The starting design is a 115-residue nanobody (VHH) that meets its target with framework residues and part of CDR2. The target is a protein sequence designated UDP-glucose, possibly a single domain of a larger protein. Every structure and binding effect described here is predicted by computation, not measured.

Target sequence: MAPVQVKKICCIGAGYVGGPTCAVIALKCPDIQVTIVDLNQARVDAWNSPDFALPIYEPGLVDVVKEARGRNLFFSTDVDKGIQEADLIFVSVNTPTKKSGVGAGLLLT

Starting design: QVQLQESGGGLVQAGGSLRLSCAASGSISSKYNMTWYRQAPGKQREWVATMGYSGALYYASSVEGRFTLSRDNAKNTVYLQMNSLKPEDTAVYYCNLFEKRRTYWGQGTQVTVSS

Numbering is sequential along each chain rather than by an antibody scheme, and residues are the binder's unless assigned to the target. In the framework, Tyr37 rests on target Pro50, while Trp47 lies against a target helix at Val44, Asp45 and Asn48. Tyr58 of CDR2 covers the target strand residues Thr35 and Ser76. This design is the initial running best.

## Design 1: p.Ala56Ser

This mutation adds a hydroxyl to Ala56, a CDR2 residue with no steady target contact. With p.Ala56Ser in place, predicted binding falls. The variant has no reliable placement on the target, so no new contacts can be assigned. The hydroxyl may cost more to shield from water than it recovers.

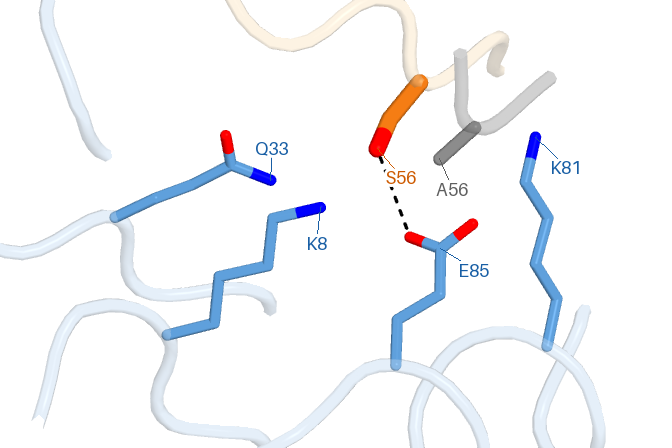
Close-up of p.Ala56Ser near target Lys8, Gln33, Lys81 and Glu85, with the old side chain gray, the new one orange and target residues blue. In every panel, a dashed line is a polar contact in that particular model; only those that persist from model to model count as bonds in the text.

## Design 2: p.Ala56Asp

The same non-contacting alanine becomes a negatively charged aspartate. Carrying p.Ala56Asp, the binder is expected to attach less firmly. Its position on the target is uncertain. The nearby target surface bears both charges, so an acid has no assured advantage there.

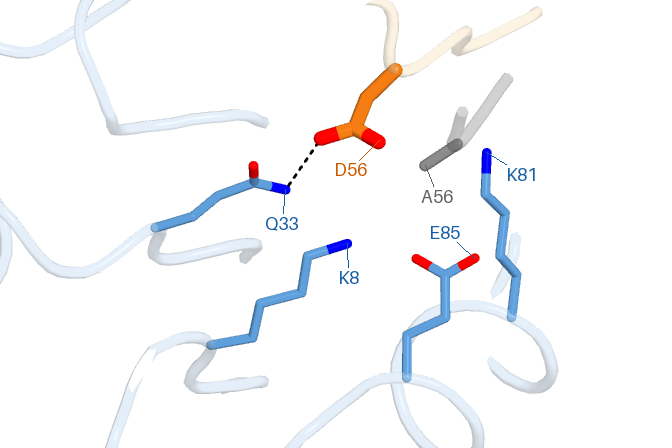
Close-up of p.Ala56Asp with target Lys8, Gln33, Lys81 and Glu85.

## Design 3: p.Ser54Asp

Ser54, also in CDR2 and without a lasting target contact, is exchanged for aspartate. The computed reading of p.Ser54Asp is a probable loss in affinity. No dependable complex emerges. The added charge may disturb the loop or its approach to the target, but contacts offer no explanation.

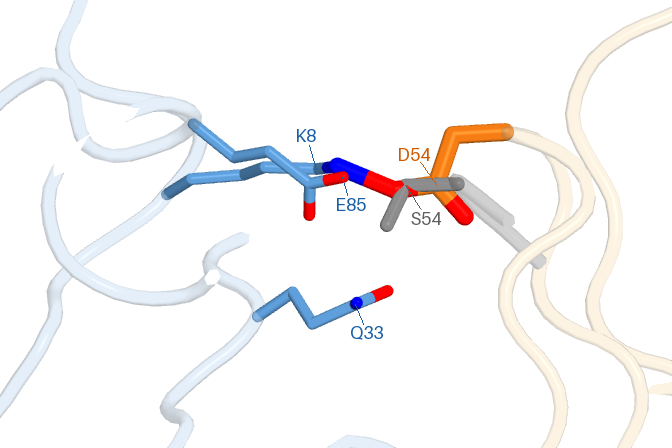
Close-up of p.Ser54Asp with target Lys8, Gln33 and Glu85.

## Design 4: p.Arg101Gly

Arg101 in CDR3 has no regular partner on the target, and glycine removes its side chain entirely. What p.Arg101Gly produces in the model is weaker binding. The binding arrangement is unresolved. Losing a positive charge or loosening the CDR3 backbone could each contribute.

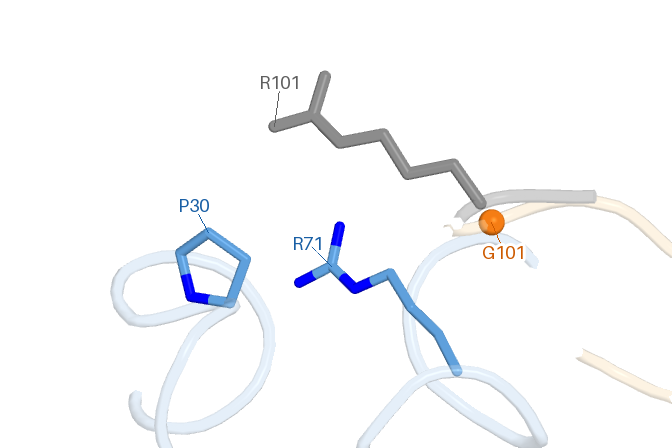
Close-up of p.Arg101Gly with target Pro30 and Arg71, the variant laid onto the earlier design's pose.

## Design 5: p.Thr50Glu

Thr50 of CDR2, which does not consistently touch the target, gives way to a longer, acidic glutamate. With p.Thr50Glu in place, modelled binding drops. The variant cannot be positioned with confidence. Target Phe74 is nearby, and its ring would plausibly be a poor neighbour for a carboxylate.

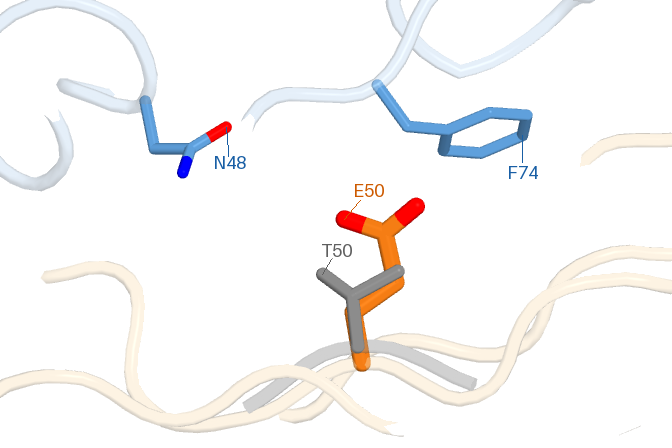
Close-up of p.Thr50Glu with target Asn48 and Phe74, the variant laid onto the earlier design's pose.

## Design 6: p.Tyr58Gln

Tyr58 lies against target Thr35 and Ser76. Glutamine keeps a hydrogen-bonding group but gives up the ring. Carrying p.Tyr58Gln, the binder is predicted to hold the target less firmly. No trustworthy pose remains, suggesting that a flexible polar chain cannot replace a flat ring on these strands.

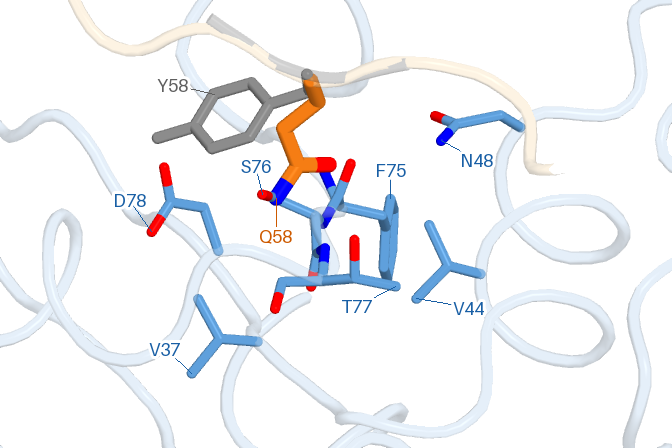
Close-up of p.Tyr58Gln with target residues including Val44, Asn48, Phe75 and Ser76, the variant laid onto the earlier design's pose.

## Design 7: p.Tyr58Leu

Here the tyrosine covering target Thr35 and Ser76 becomes a branched, nonpolar leucine. For p.Tyr58Leu, the prediction is a probable loss in affinity. The model does not settle on a binding arrangement. Hydrophobicity alone appears insufficient without the tyrosine's shape, reach or hydroxyl.

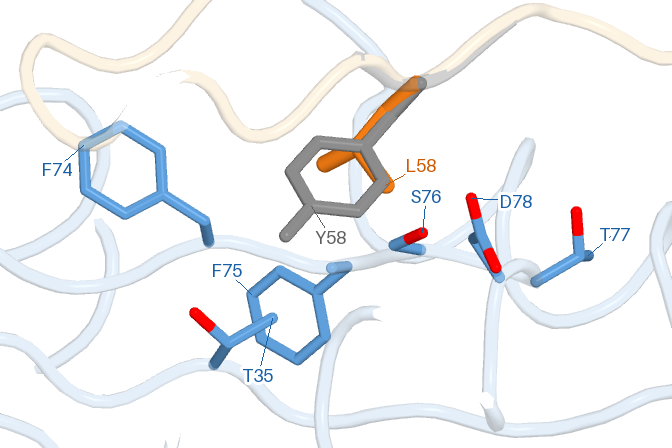
Close-up of p.Tyr58Leu with target residues including Thr35, Phe74 and Ser76, the variant laid onto the earlier design's pose.

## Design 8: p.Ala56Tyr

A large aromatic side chain replaces Ala56, which holds no steady contact. The expected result of p.Ala56Tyr is weaker binding. Placement on the target is unreliable. The ring may crowd the interface, although size cannot be the whole story, since serine also fares worse than alanine.

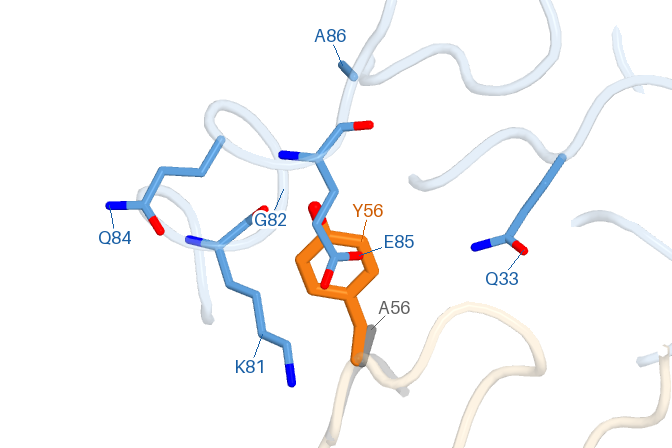
Close-up of p.Ala56Tyr with target residues including Gln33, Lys81 and Glu85, the variant laid onto the earlier design's pose.

## Design 9: p.Ala56Gly

This mutation strips the methyl group from the non-contacting Ala56. With p.Ala56Gly in place, computed binding declines. No well-defined complex results. Because smaller and larger residues both lose ground, alanine may offer a useful combination of compactness, nonpolar surface and backbone restraint.

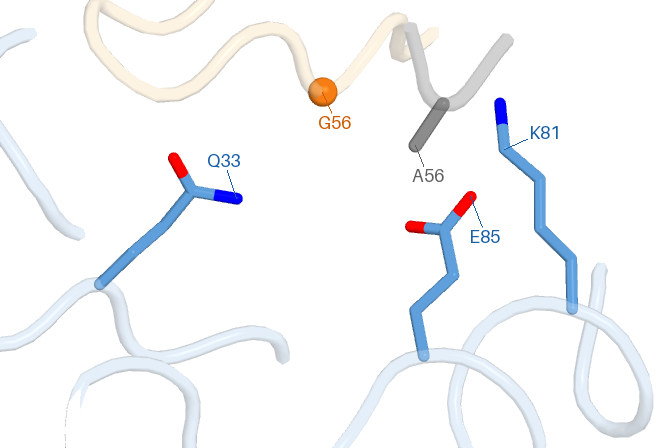
Close-up of p.Ala56Gly with target Gln33, Lys81 and Glu85.

## Design 10: p.Tyr53Asp

Tyr53 in CDR2 has no persistent target contact, and its ring is replaced by a short acidic side chain. Carrying p.Tyr53Asp, the binder is expected to attach less firmly. Its pose is uncertain, so no pairing with nearby target Arg71 can be claimed. The charge may be costly here, but contacts do not establish the cause.

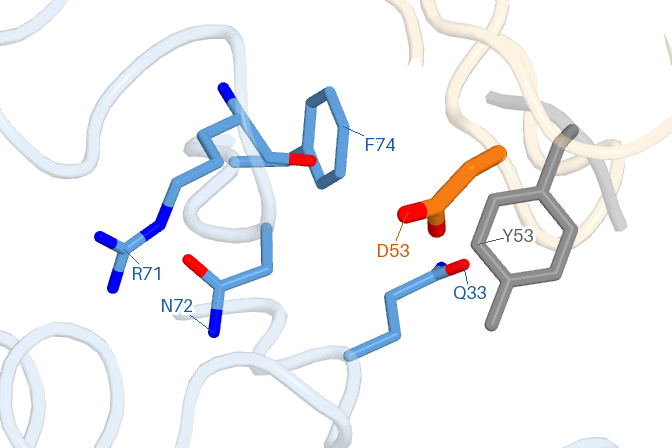
Close-up of p.Tyr53Asp with target Gln33, Arg71, Asn72 and Phe74, the variant laid onto the earlier design's pose.

## Design 11: p.Ala56Arg

Ala56, without a stable target partner, becomes a long, positively charged arginine. The modelled effect of p.Ala56Arg is a probable loss in affinity. The variant finds no convincing position, despite acidic target residues in the vicinity. Neither charge suits this site, consistent with a preference for a small, nonpolar side chain.

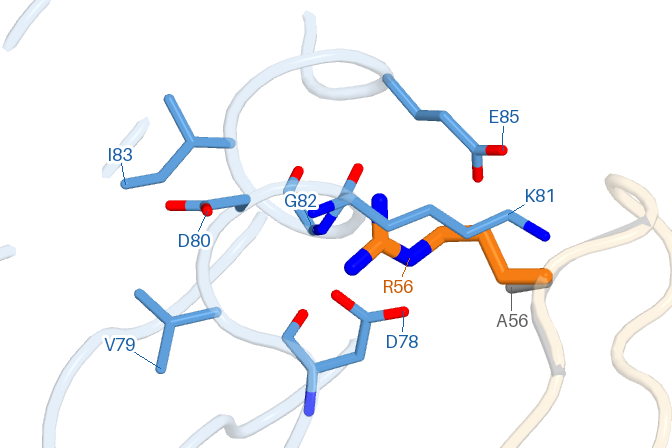
Close-up of p.Ala56Arg with target residues including Asp78, Asp80, Lys81 and Glu85, the variant laid onto the earlier design's pose.

## Design 12: p.Tyr58Ala

The side chain resting on target Thr35 and Ser76 is cut back to a methyl group. What p.Tyr58Ala produces, by prediction, is weaker binding. The complex cannot be modelled reliably. Together with the glutamine and leucine results, this points to Tyr58 as an anchor on the target strands.

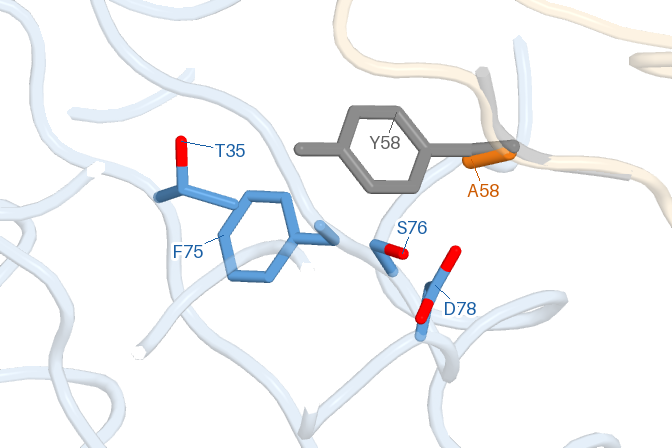
Close-up of p.Tyr58Ala with target Thr35, Phe75, Ser76 and Asp78, the variant laid onto the earlier design's pose.

## Design 13: p.Gly55Leu

Gly55 in CDR2 makes no steady target contact, and leucine adds nonpolar bulk. With p.Gly55Leu in place, predicted binding stays about level. Leu55 also stays clear of the target, which probably explains the tolerance. Elsewhere, framework Ser61 gains backbone and side-chain hydrogen bonding to target Gln41, while Trp47 loses touch with target Asp45. The starting design remains the running best.

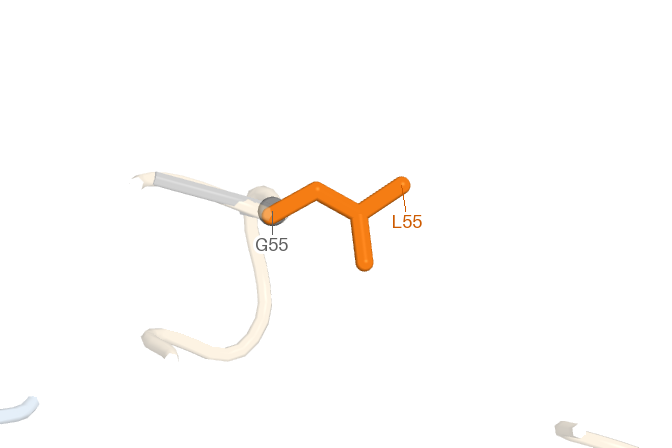
Close-up of p.Gly55Leu, the old binder laid onto the new pose, with no target residue close enough to be drawn.

## Design 14: p.Tyr53Asn

Tyr53, which lacks a consistent target contact, becomes a small, neutral asparagine. Carrying p.Tyr53Asn, the binder is predicted to attach far more firmly. The Asn53 backbone hydrogen-bonds to the backbone of target Gly70, and the residue nestles against target Arg71. A compact side chain probably lets the two loops approach closely. Aspartate is similar in size yet fares worse than tyrosine, so neutrality or the amide itself also seems to matter.

Ser61 again bonds to target Gln41, and Trp47 leaves target Asp45. These shifts bring no net gain in design 13, making the contacts at position 53 the likelier cause. This design becomes the running best, and p.Tyr53Asn is carried forward.

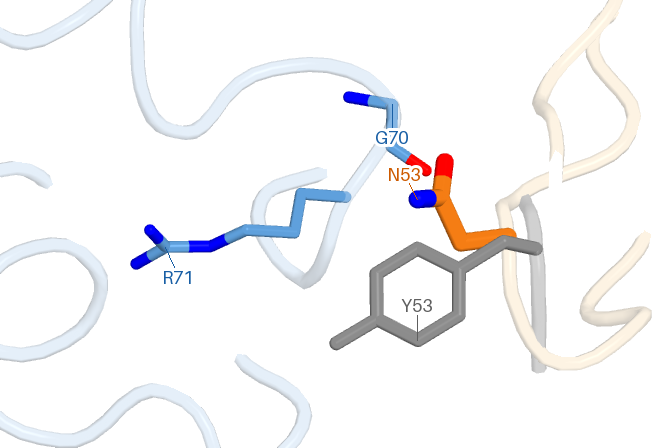
Close-up of p.Tyr53Asn with target Gly70 and Arg71, the old binder laid onto the new pose.

## Design 15: p.Phe98Ala

In the running best, Phe98 of CDR3 sits against target Phe52. Alanine removes its ring. The computed reading of p.Phe98Ala is probably no real difference in affinity. Ala98 keeps no steady contact, while framework Arg45 comes to rest on target Pro50. Either the ring contributes little or the new contact offsets its loss. The mutation is not retained.

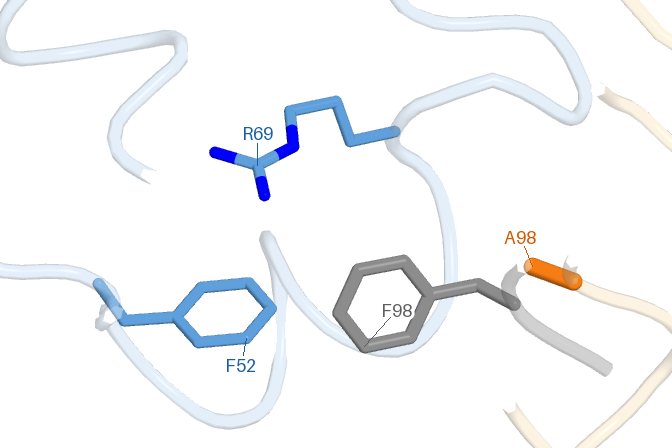
Close-up of p.Phe98Ala with target Phe52 and Arg69.

## Design 16: p.Phe98Leu

On the same p.Tyr53Asn background, the phenylalanine touching target Phe52 becomes leucine. What p.Phe98Leu produces in the model is tighter binding. Leu98 retains the contact with target Phe52 and also meets target Lys66 and Arg69. Arg101 now lies against target Lys66 and Glu67, and Arg45 against target Pro50.

The Arg45 contact also appears with alanine, so it is unlikely to explain the gain alone. Leucine probably fits between the target's ring and the aliphatic stems of its basic residues better than a rigid phenyl group, while supplying surface that alanine lacks. The mutation is kept in the new running best.

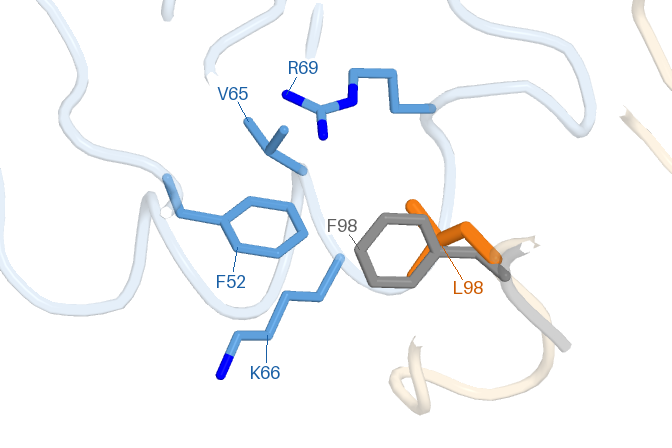
Close-up of p.Phe98Leu with target Phe52, Val65, Lys66 and Arg69.

## The final design

The best design overall is p.Tyr53Asn/p.Phe98Leu. Its predicted binding is far better than that of the starting design, and its interface is modelled with confidence.

Final sequence: QVQLQESGGGLVQAGGSLRLSCAASGSISSKYNMTWYRQAPGKQREWVATMGNSGALYYASSVEGRFTLSRDNAKNTVYLQMNSLKPEDTAVYYCNLLEKRRTYWGQGTQVTVSS

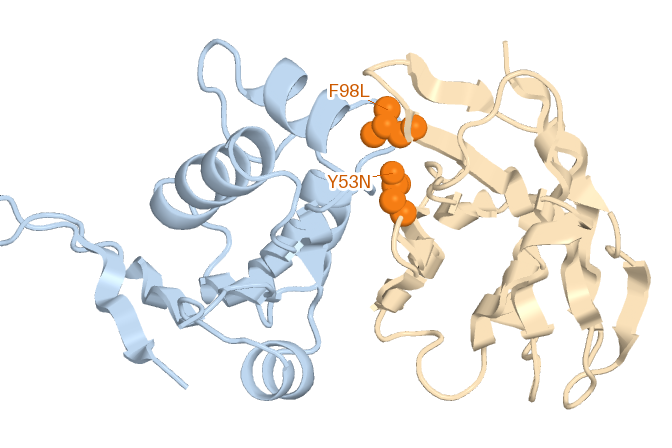
The whole final complex, with the target pale blue, the binder pale orange and the side chains that differ from the start as orange spheres.

## What the target wants from a binder

On the target's strands, the predictions favor tyrosine at position 58. In the final complex it covers target Thr35, Phe74 and Ser76 and hydrogen-bonds to target Gln33 and Thr35. Compact, uncharged Thr50 and Ala56 also touch target Phe74, and the Leu57 backbone bonds to target Lys81.

At the target's Gly70–Arg71 loop, they favor a small, neutral amide at position 53, with Asn33 of CDR1 alongside. Around target Phe52, Lys66 and Arg69, they favor a medium-sized aliphatic residue at position 98. Arg101 appears worth keeping, as it forms a salt bridge with target Glu67 in the final model.

Untested positions complete the interface. Tyr37, Arg45 and Trp105 gather around target Pro50, and Thr103 touches target Phe52. Trp47 covers target Val44 and Asn48, Tyr37 bonds to the backbone of target Asn48, and Ser61 bonds to target Gln41. Glu64 sits near the like-charged target Asp78, a possible liability.

On evidence from the starting background, the predictions argue against acids at positions 50, 53, 54 and 56, glycine at 101, loss of the ring at 58, and every tested replacement of Ala56. Most of those residues have no steady contact in the starting model, so a lack of contact does not make a position free to change.